The target is an HNH endonuclease from Kocuria.

Target sequence: MAGFTMATRRLILERDGATCVLCGKPYRPAFDSIHHRQARGMGGSKDPATNGAANGIVLCGSGTTGHHGWVESHRAEALALGLLVSRHGRQRPDEVPVSFDGGRTWIYLADDGSRLTTERKAS

Starting minibinder sequence: DEEAELAQMRANFESAPEEVREALLAFVEEVKGLPIEEAIMRFENKAYEKFGDDENIELYMQGAKVKLYLAQ

The structures and effects described here are computed by a structure prediction model, not measured, and real binding may differ.

## Variant 1: M9F and N45D

We begin with two substitutions. The binder's Met9, in helix 1, rests against target Phe31, and its Asn45, in helix 3, against target Ala2. Together, M9F and N45D are predicted to compromise affinity for the target, so the starting design remains our running best.

The new phenylalanine keeps target Phe31 and adds Thr65, while the aspartate only grazes target Ala2 and Gly3. That looser contact may be the cost, but this pair alone cannot tell us.

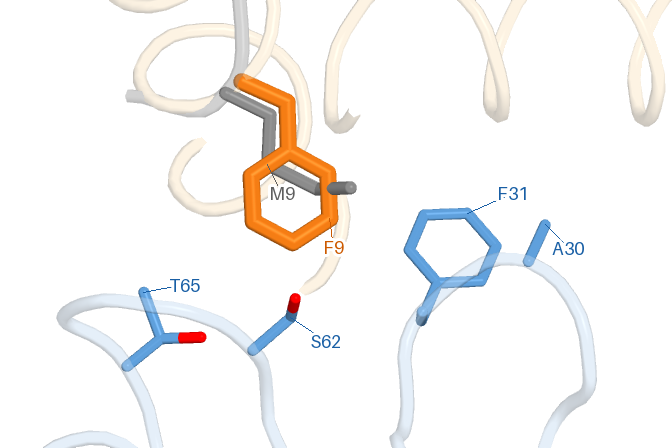
M9F, with the old side chain in gray, the new one in orange, and target Ala30, Phe31, Ser62 and Thr65 in blue. The close-ups each come from a single predicted structure, whose polar contacts are dashed; the text counts only contacts that most of the models share.

## Variant 2: M9A and E38N

Now M9A shortens the side chain lying on target Phe31, and E38N neutralizes a helix 3 glutamate that just brushes target Met6. Swapped into the running best, these changes impair predicted binding, and we keep neither.

The model cannot place this binder reliably, so we have no new contacts to read. Lost hydrophobic cover or lost charge could be responsible.

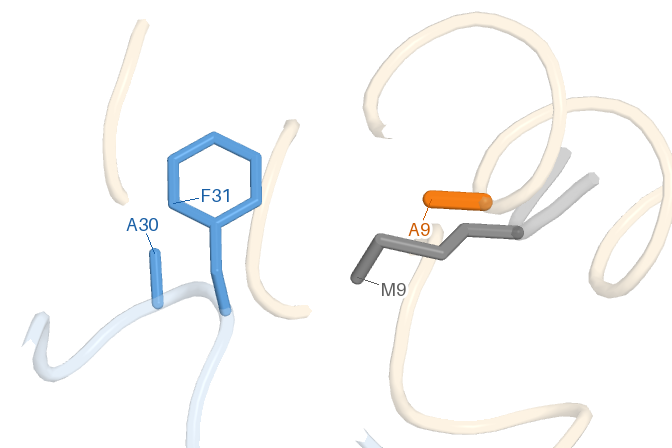
M9A beside target Ala30 and Phe31.

## Variant 3: M9F

What about M9F alone, again replacing the methionine on target Phe31? In comparison to the running best, this binder shows essentially no change in predicted affinity, and methionine stays.

The ring contacts target Phe31 and Thr65. Elsewhere, binder Met41 picks up target Thr5, while binder Glu58 loses its salt bridge to target Arg40. Either large hydrophobic residue seems acceptable here, which points to N45D, alone or in combination, as the trouble in our first variant.

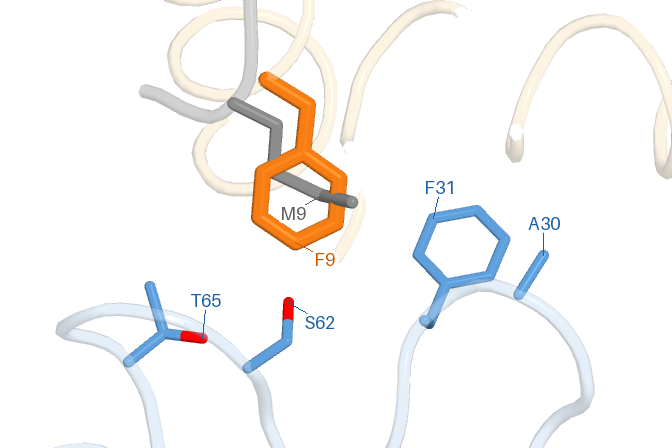
M9F among target Ala30, Phe31, Ser62 and Thr65.

## Variant 4: N45Q

Next, N45Q takes the binder's asparagine against target Ala2 and extends it by one methylene group, keeping the amide. Following this substitution, we expect the target to be bound less well than by the running best, so we set it aside.

No dependable arrangement of the complex emerges. Perhaps this spot near the target's N-terminus suits a short, neutral side chain.

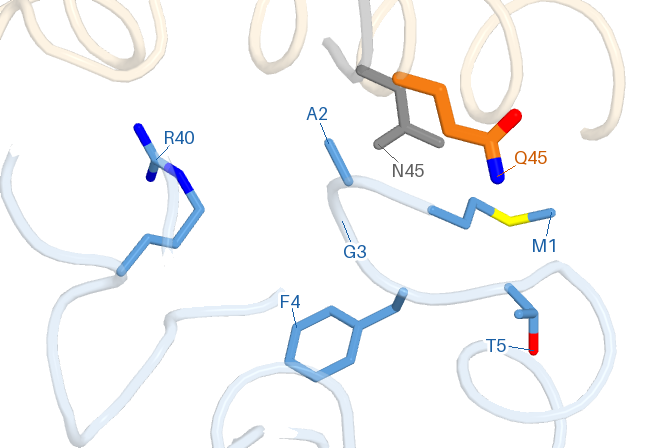
N45Q with target Met1 through Thr5 and Arg40.

## Variant 5: E2R

At the start of helix 1, binder Glu2 makes only glancing contact with target Phe31. Where E2R is made, the binder's modelled affinity is preserved, and the running best stands.

The arginine comes near target Arg28, another positive charge, with no evident penalty. A flexible side chain at the end of a helix can probably escape into solvent.

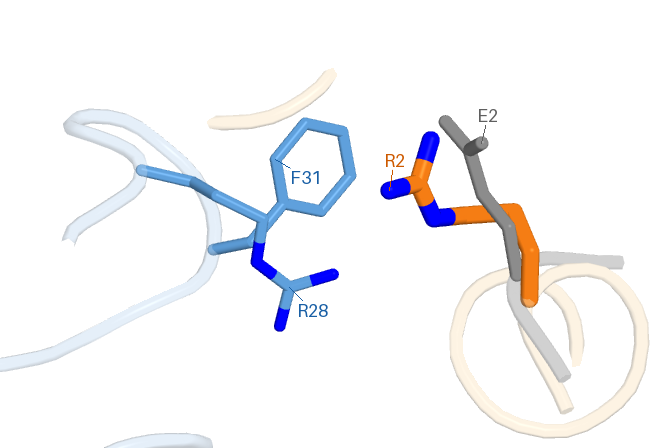
E2R near target Arg28 and Phe31.

## Variant 6: E37R and E44D

Back in helix 3, binder Glu37 lies against target Pro29, and binder Glu44 forms a salt bridge with target Arg9. The E37R and E44D substitutions are predicted to compromise affinity severely, and both are dropped.

The binder's position becomes uncertain. A shorter acid might fail to reach target Arg9, and an added arginine might repel it, but we cannot separate those effects here.

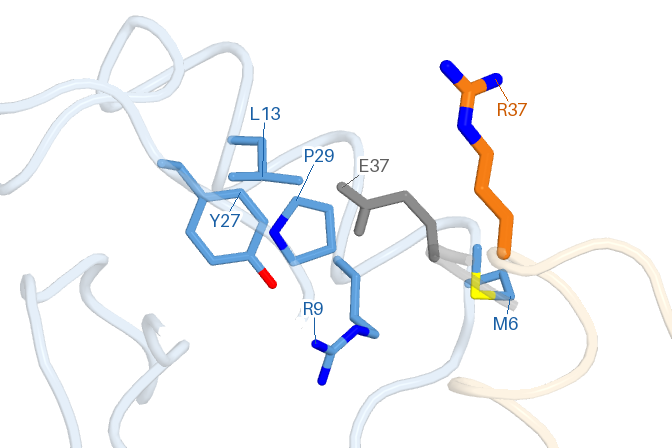
E37R with target Met6, Arg9, Leu13, Tyr27 and Pro29.

## Variant 7: E37K

E37K reverses the charge of that same glutamate beside target Pro29, leaving binder Glu44 untouched. Swapped into the running best, this change greatly impairs computed binding and is not retained.

Again we get no trustworthy placement. But a single substitution at binder position 37 is enough for a large loss, plausibly because it puts positive charge in the neighborhood of target Arg9.

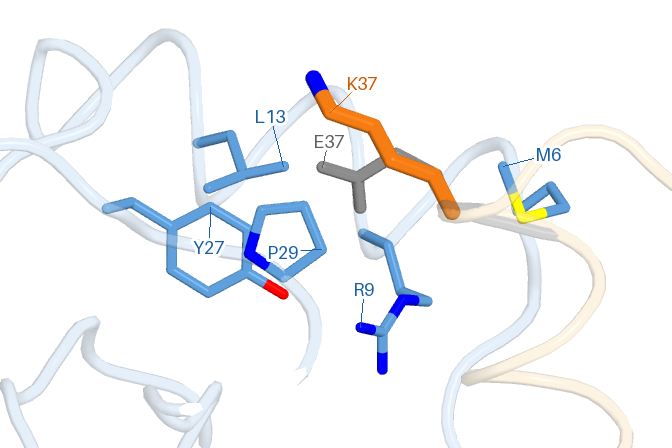
E37K, overlaid on the earlier design's pose, with target Met6, Arg9, Leu13, Tyr27 and Pro29.

## Variant 8: M41F and Y69M

The binder's Met41, in helix 3, nestles against target Met6 and Arg9, while its Tyr69, in helix 4, covers target Ala30 and Phe31. Compared with the running best, the binder carrying M41F and Y69M shows a loss of predicted affinity, so both original residues stay.

The model is unsure how these chains meet. A rigid ring may fit poorly where methionine could flex, or removing the tyrosine may sacrifice useful aromatic packing.

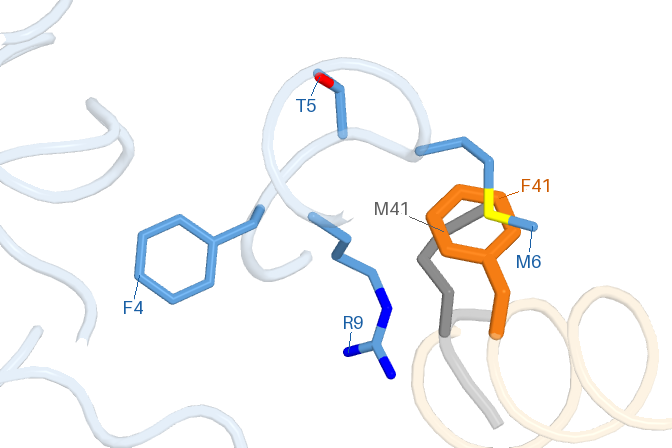
M41F beside target Phe4, Thr5, Met6 and Arg9.

## Variant 9: E2P and E38K

E2P and E38K alter two peripheral binder glutamates, which lightly touch target Phe31 and Met6, respectively. Following these substitutions, the target is expected to be bound far worse than by the running best, and we discard them.

There is no reliable complex to inspect. Proline is often tolerated at the start of a helix, so the charge reversal is the likelier suspect, though it is not isolated here.

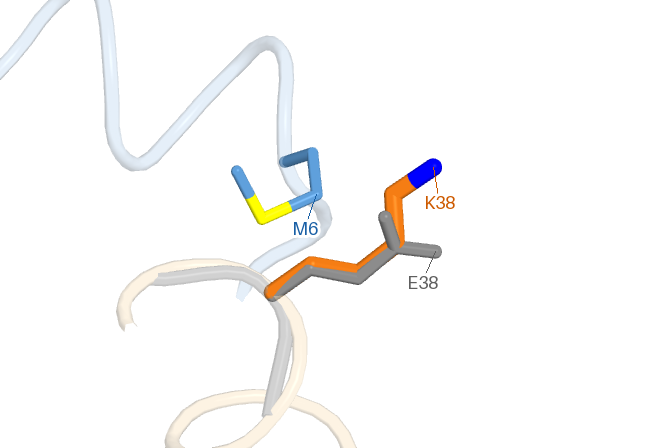
E38K, superimposed on the earlier design's pose, near target Met6.

## Variant 10: N45D and L59N

N45D returns at the contact with target Ala2, now with L59N, which replaces a helix 4 leucine resting on target Thr64. Where both are made, predicted affinity slips, and the running best is unchanged.

The binding geometry is unresolved. Both variants containing N45D have now lost ground, consistent with a preference for asparagine there, although making the leucine polar could also contribute.

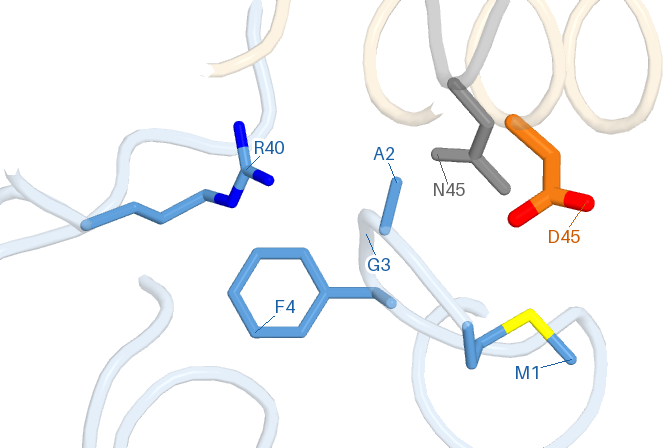
N45D with target Met1 through Phe4 and Arg40.

## Variant 11: E38Y

Here E38Y alone puts an aromatic ring in place of the binder glutamate that skims target Met6. This substitution is predicted to compromise affinity sharply, so the glutamate stays.

The model finds no convincing placement, and the faint original contact does not explain so large a loss. Every substitution tried here removes a negative charge, so longer-range attraction to the target is one possibility.

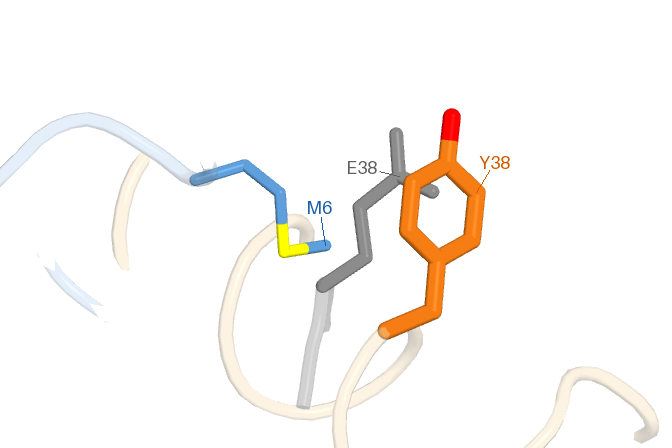
E38Y next to target Met6.

## Variant 12: N12D

In helix 1, binder Asn12 hydrogen-bonds to target Thr64, and N12D gives it a negative charge with almost the same shape. Swapped into the running best, this change boosts predicted binding, and we carry it forward.

The aspartate keeps that hydrogen bond and also presses against the threonine. Binder Gln8 now meets target Thr65, and binder Lys65 hydrogen-bonds to the backbone of target Asp32. Meanwhile, binder Ile40, Asp53 and Leu59 lose contact with target Ala30, Met42 and Thr64, respectively. A carboxylate is a stronger hydrogen-bond acceptor than an amide, which may seat the binder better on this target loop.

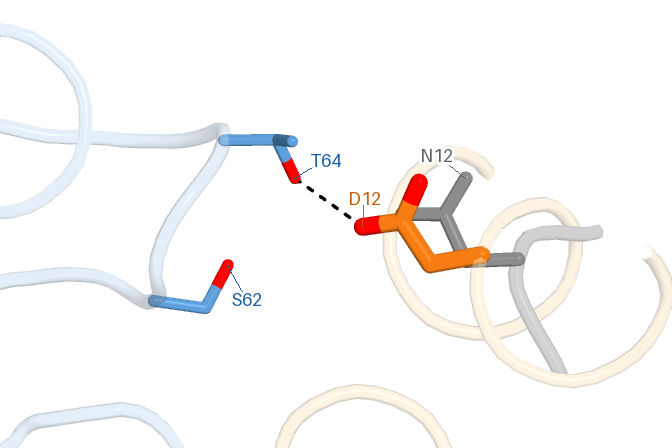
N12D beside target Ser62 and Thr64.

## Variant 13: Y69W

On this new background, Y69W enlarges the binder's aromatic cover over target Ala30 and Phe31. In comparison to the running best, the variant shows about the same computed affinity, so we keep tyrosine.

Tryptophan holds both contacts. Binder Leu59 regains target Thr64, while binder Glu5 loses target Phe31. The smaller ring apparently covers this patch well enough.

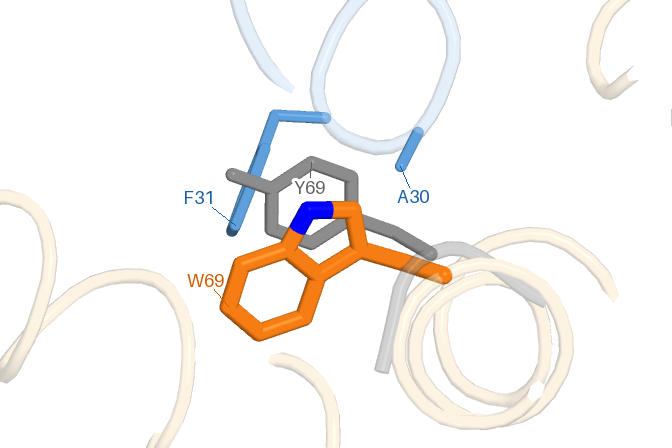
Y69W with target Ala30 and Phe31.

## Variant 14: Q8H

The binder's Gln8, in helix 1, leans on target Thr65. Following Q8H, the target is predicted to be bound less well than by the running best, and glutamine stays.

Locally, histidine looks attractive: it keeps target Thr65 and adds packing and a hydrogen bond with target Thr64, which binder Leu59 also regains. But binder Glu2 and Glu5 both leave target Phe31, and the latter also leaves target Thr65. The local gain may come at the expense of how helix 1 sits.

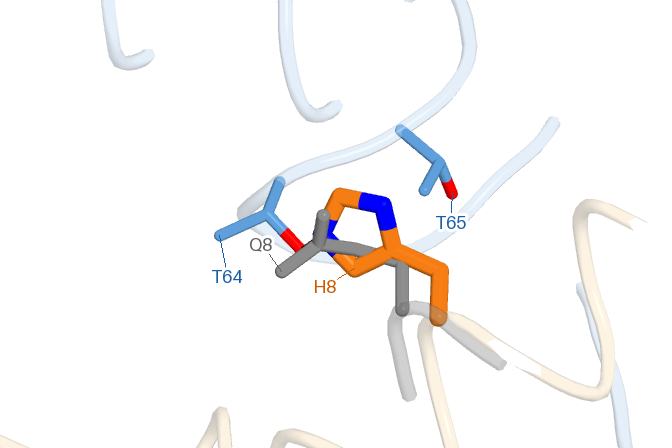
Q8H beside target Thr64 and Thr65.

## Variant 15: E37M

In the running best, binder Glu37 now forms a salt bridge with target Arg9 as well as touching target Pro29. Where E37M is made, modelled affinity falls, so we retain glutamate.

Methionine lies against target Met6, Tyr27 and Pro29 but cannot form the salt bridge. Binder Lys65 also loses its hold on target Ala30 and the Asp32 backbone. Hydrophobic contact seems a poor replacement for the acid, although less damaging than a positive charge.

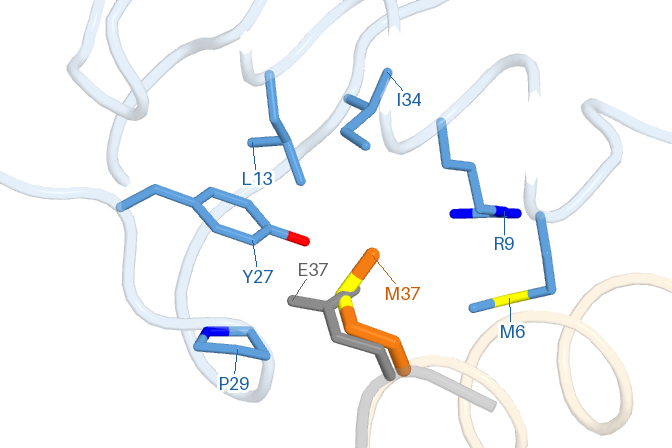
E37M among target Met6, Arg9, Leu13, Tyr27, Pro29 and Ile34.

## Variant 16: E30K and G52D

Binder Glu30, in helix 2, has no consistent contact with the target. Binder Gly52, in a loop, shares a backbone-to-backbone hydrogen bond with target Gly43. The E30K and G52D substitutions boost predicted affinity substantially, and both enter the running best.

The lysine likewise finds no steady partner, while the aspartate trades the backbone bond for contact with target Met42. Farther away, binder Ile36 gains target Ala30, and binder Glu37 exchanges target Pro29 for Met6 and a hydrogen bond to Tyr27. Binder Glu58 loses its salt bridge to target Arg40, and binder Val66 leaves target Phe31. The interface appears to resettle broadly, and we cannot credit either substitution alone.

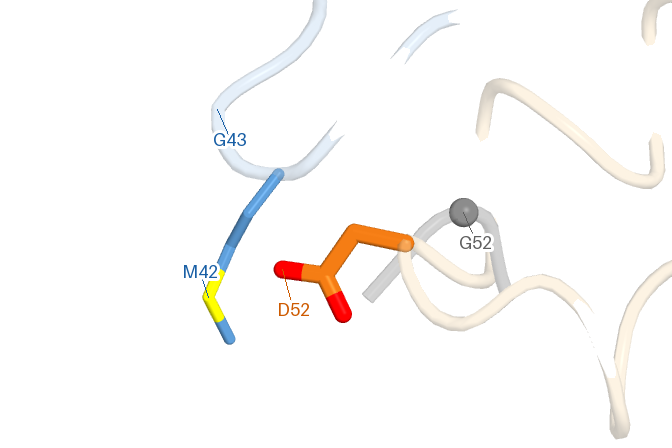
G52D near target Met42 and Gly43.

## Variant 17: M41E and K65F

Binder Met41 now sits against target Thr5, Met6 and Arg9. In helix 4, binder Lys65 touches target Ala30 and hydrogen-bonds to target Ser33 and the Asp32 backbone. Swapped into the running best, M41E and K65F severely impair predicted binding, and neither is kept.

The model no longer settles on a binding arrangement. Phenylalanine cannot supply lysine's side-chain hydrogen bonds, and glutamate may be costly to bury where methionine sat. Either could account for the loss.

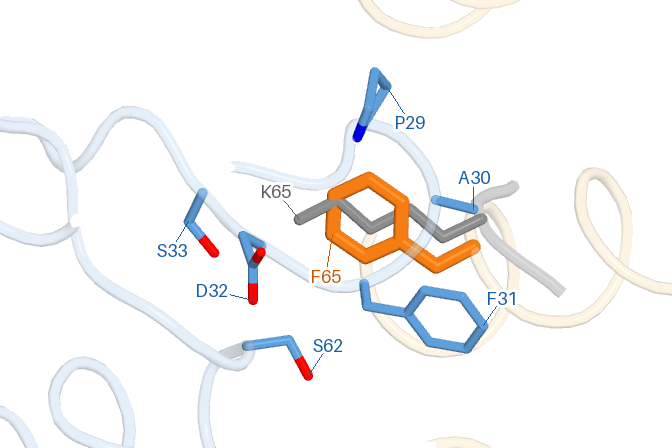
K65F with target Pro29 through Ser33 and Ser62.

## Variant 18: E37S and K65F

K65F again replaces the lysine that engages target Ala30, Asp32 and Ser33. With it, E37S shortens the binder glutamate that touches target Met6, pairs with Arg9 and hydrogen-bonds to Tyr27. Compared with the running best, this binder shows a large loss of predicted affinity, and we set it aside.

Its placement is too uncertain to interpret, but it probably gives up two polar anchors. K65F is common to this variant and the previous one, yet is never tested alone.

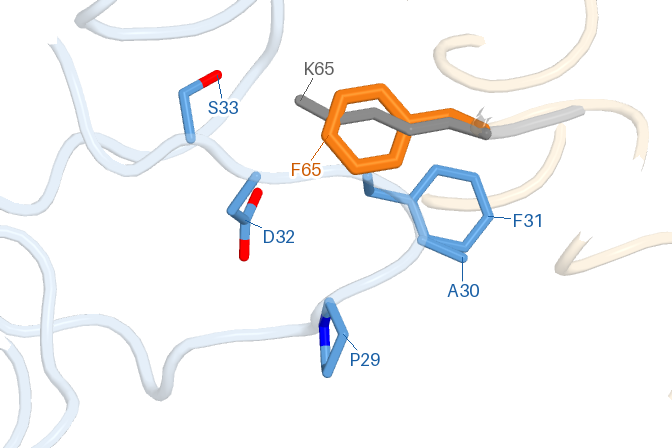
K65F, overlaid on the earlier design's pose, with target Pro29 through Ser33.

## What this target wants from a binder

Our overall best is variant 16, which carries N12D, E30K and G52D. It is predicted to bind far better than the starting design, and the model is confident of its interface.

Final sequence: DEEAELAQMRADFESAPEEVREALLAFVEKVKGLPIEEAIMRFENKAYEKFDDDENIELYMQGAKVKLYLAQ

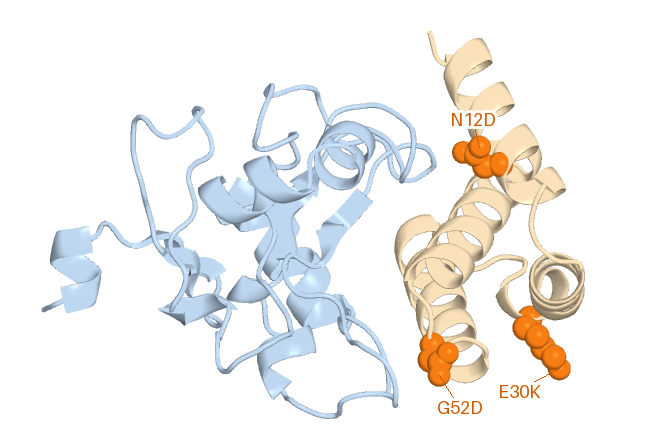
The whole final complex, with the target in pale blue, the binder in pale orange, and the N12D, E30K and G52D side chains as orange spheres.

The predictions favor an acidic face on binder helix 3, with Glu37 and Glu44 pairing with target Arg9 and Met41 packing alongside. They argue against a positive or purely hydrophobic residue at binder position 37, and for keeping Glu38 despite its scant contact. Farther along that helix, they prefer asparagine to glutamine at position 45, beside target Ala2 and Gly3. Binder Tyr48 engages target His36 and Arg40, but is never varied.

Around target Ala30 and Phe31, they favor large hydrophobic or aromatic side chains: methionine or phenylalanine at binder position 9, and tyrosine or tryptophan at 69. Nearby, a hydrogen-bond donor such as binder Lys65 appears to suit target Asp32 and Ser33, though the evidence comes from paired substitutions.

For the target loop from Ser62 to Thr65, they favor polar partners: aspartate at binder position 12 and glutamine rather than histidine at 8, with the unvaried Glu58 and Gln62 adding hydrogen bonds. Finally, they favor keeping binder Lys30 and Asp52 together, and avoiding substitutions that add local contact at the cost of a neighboring anchor.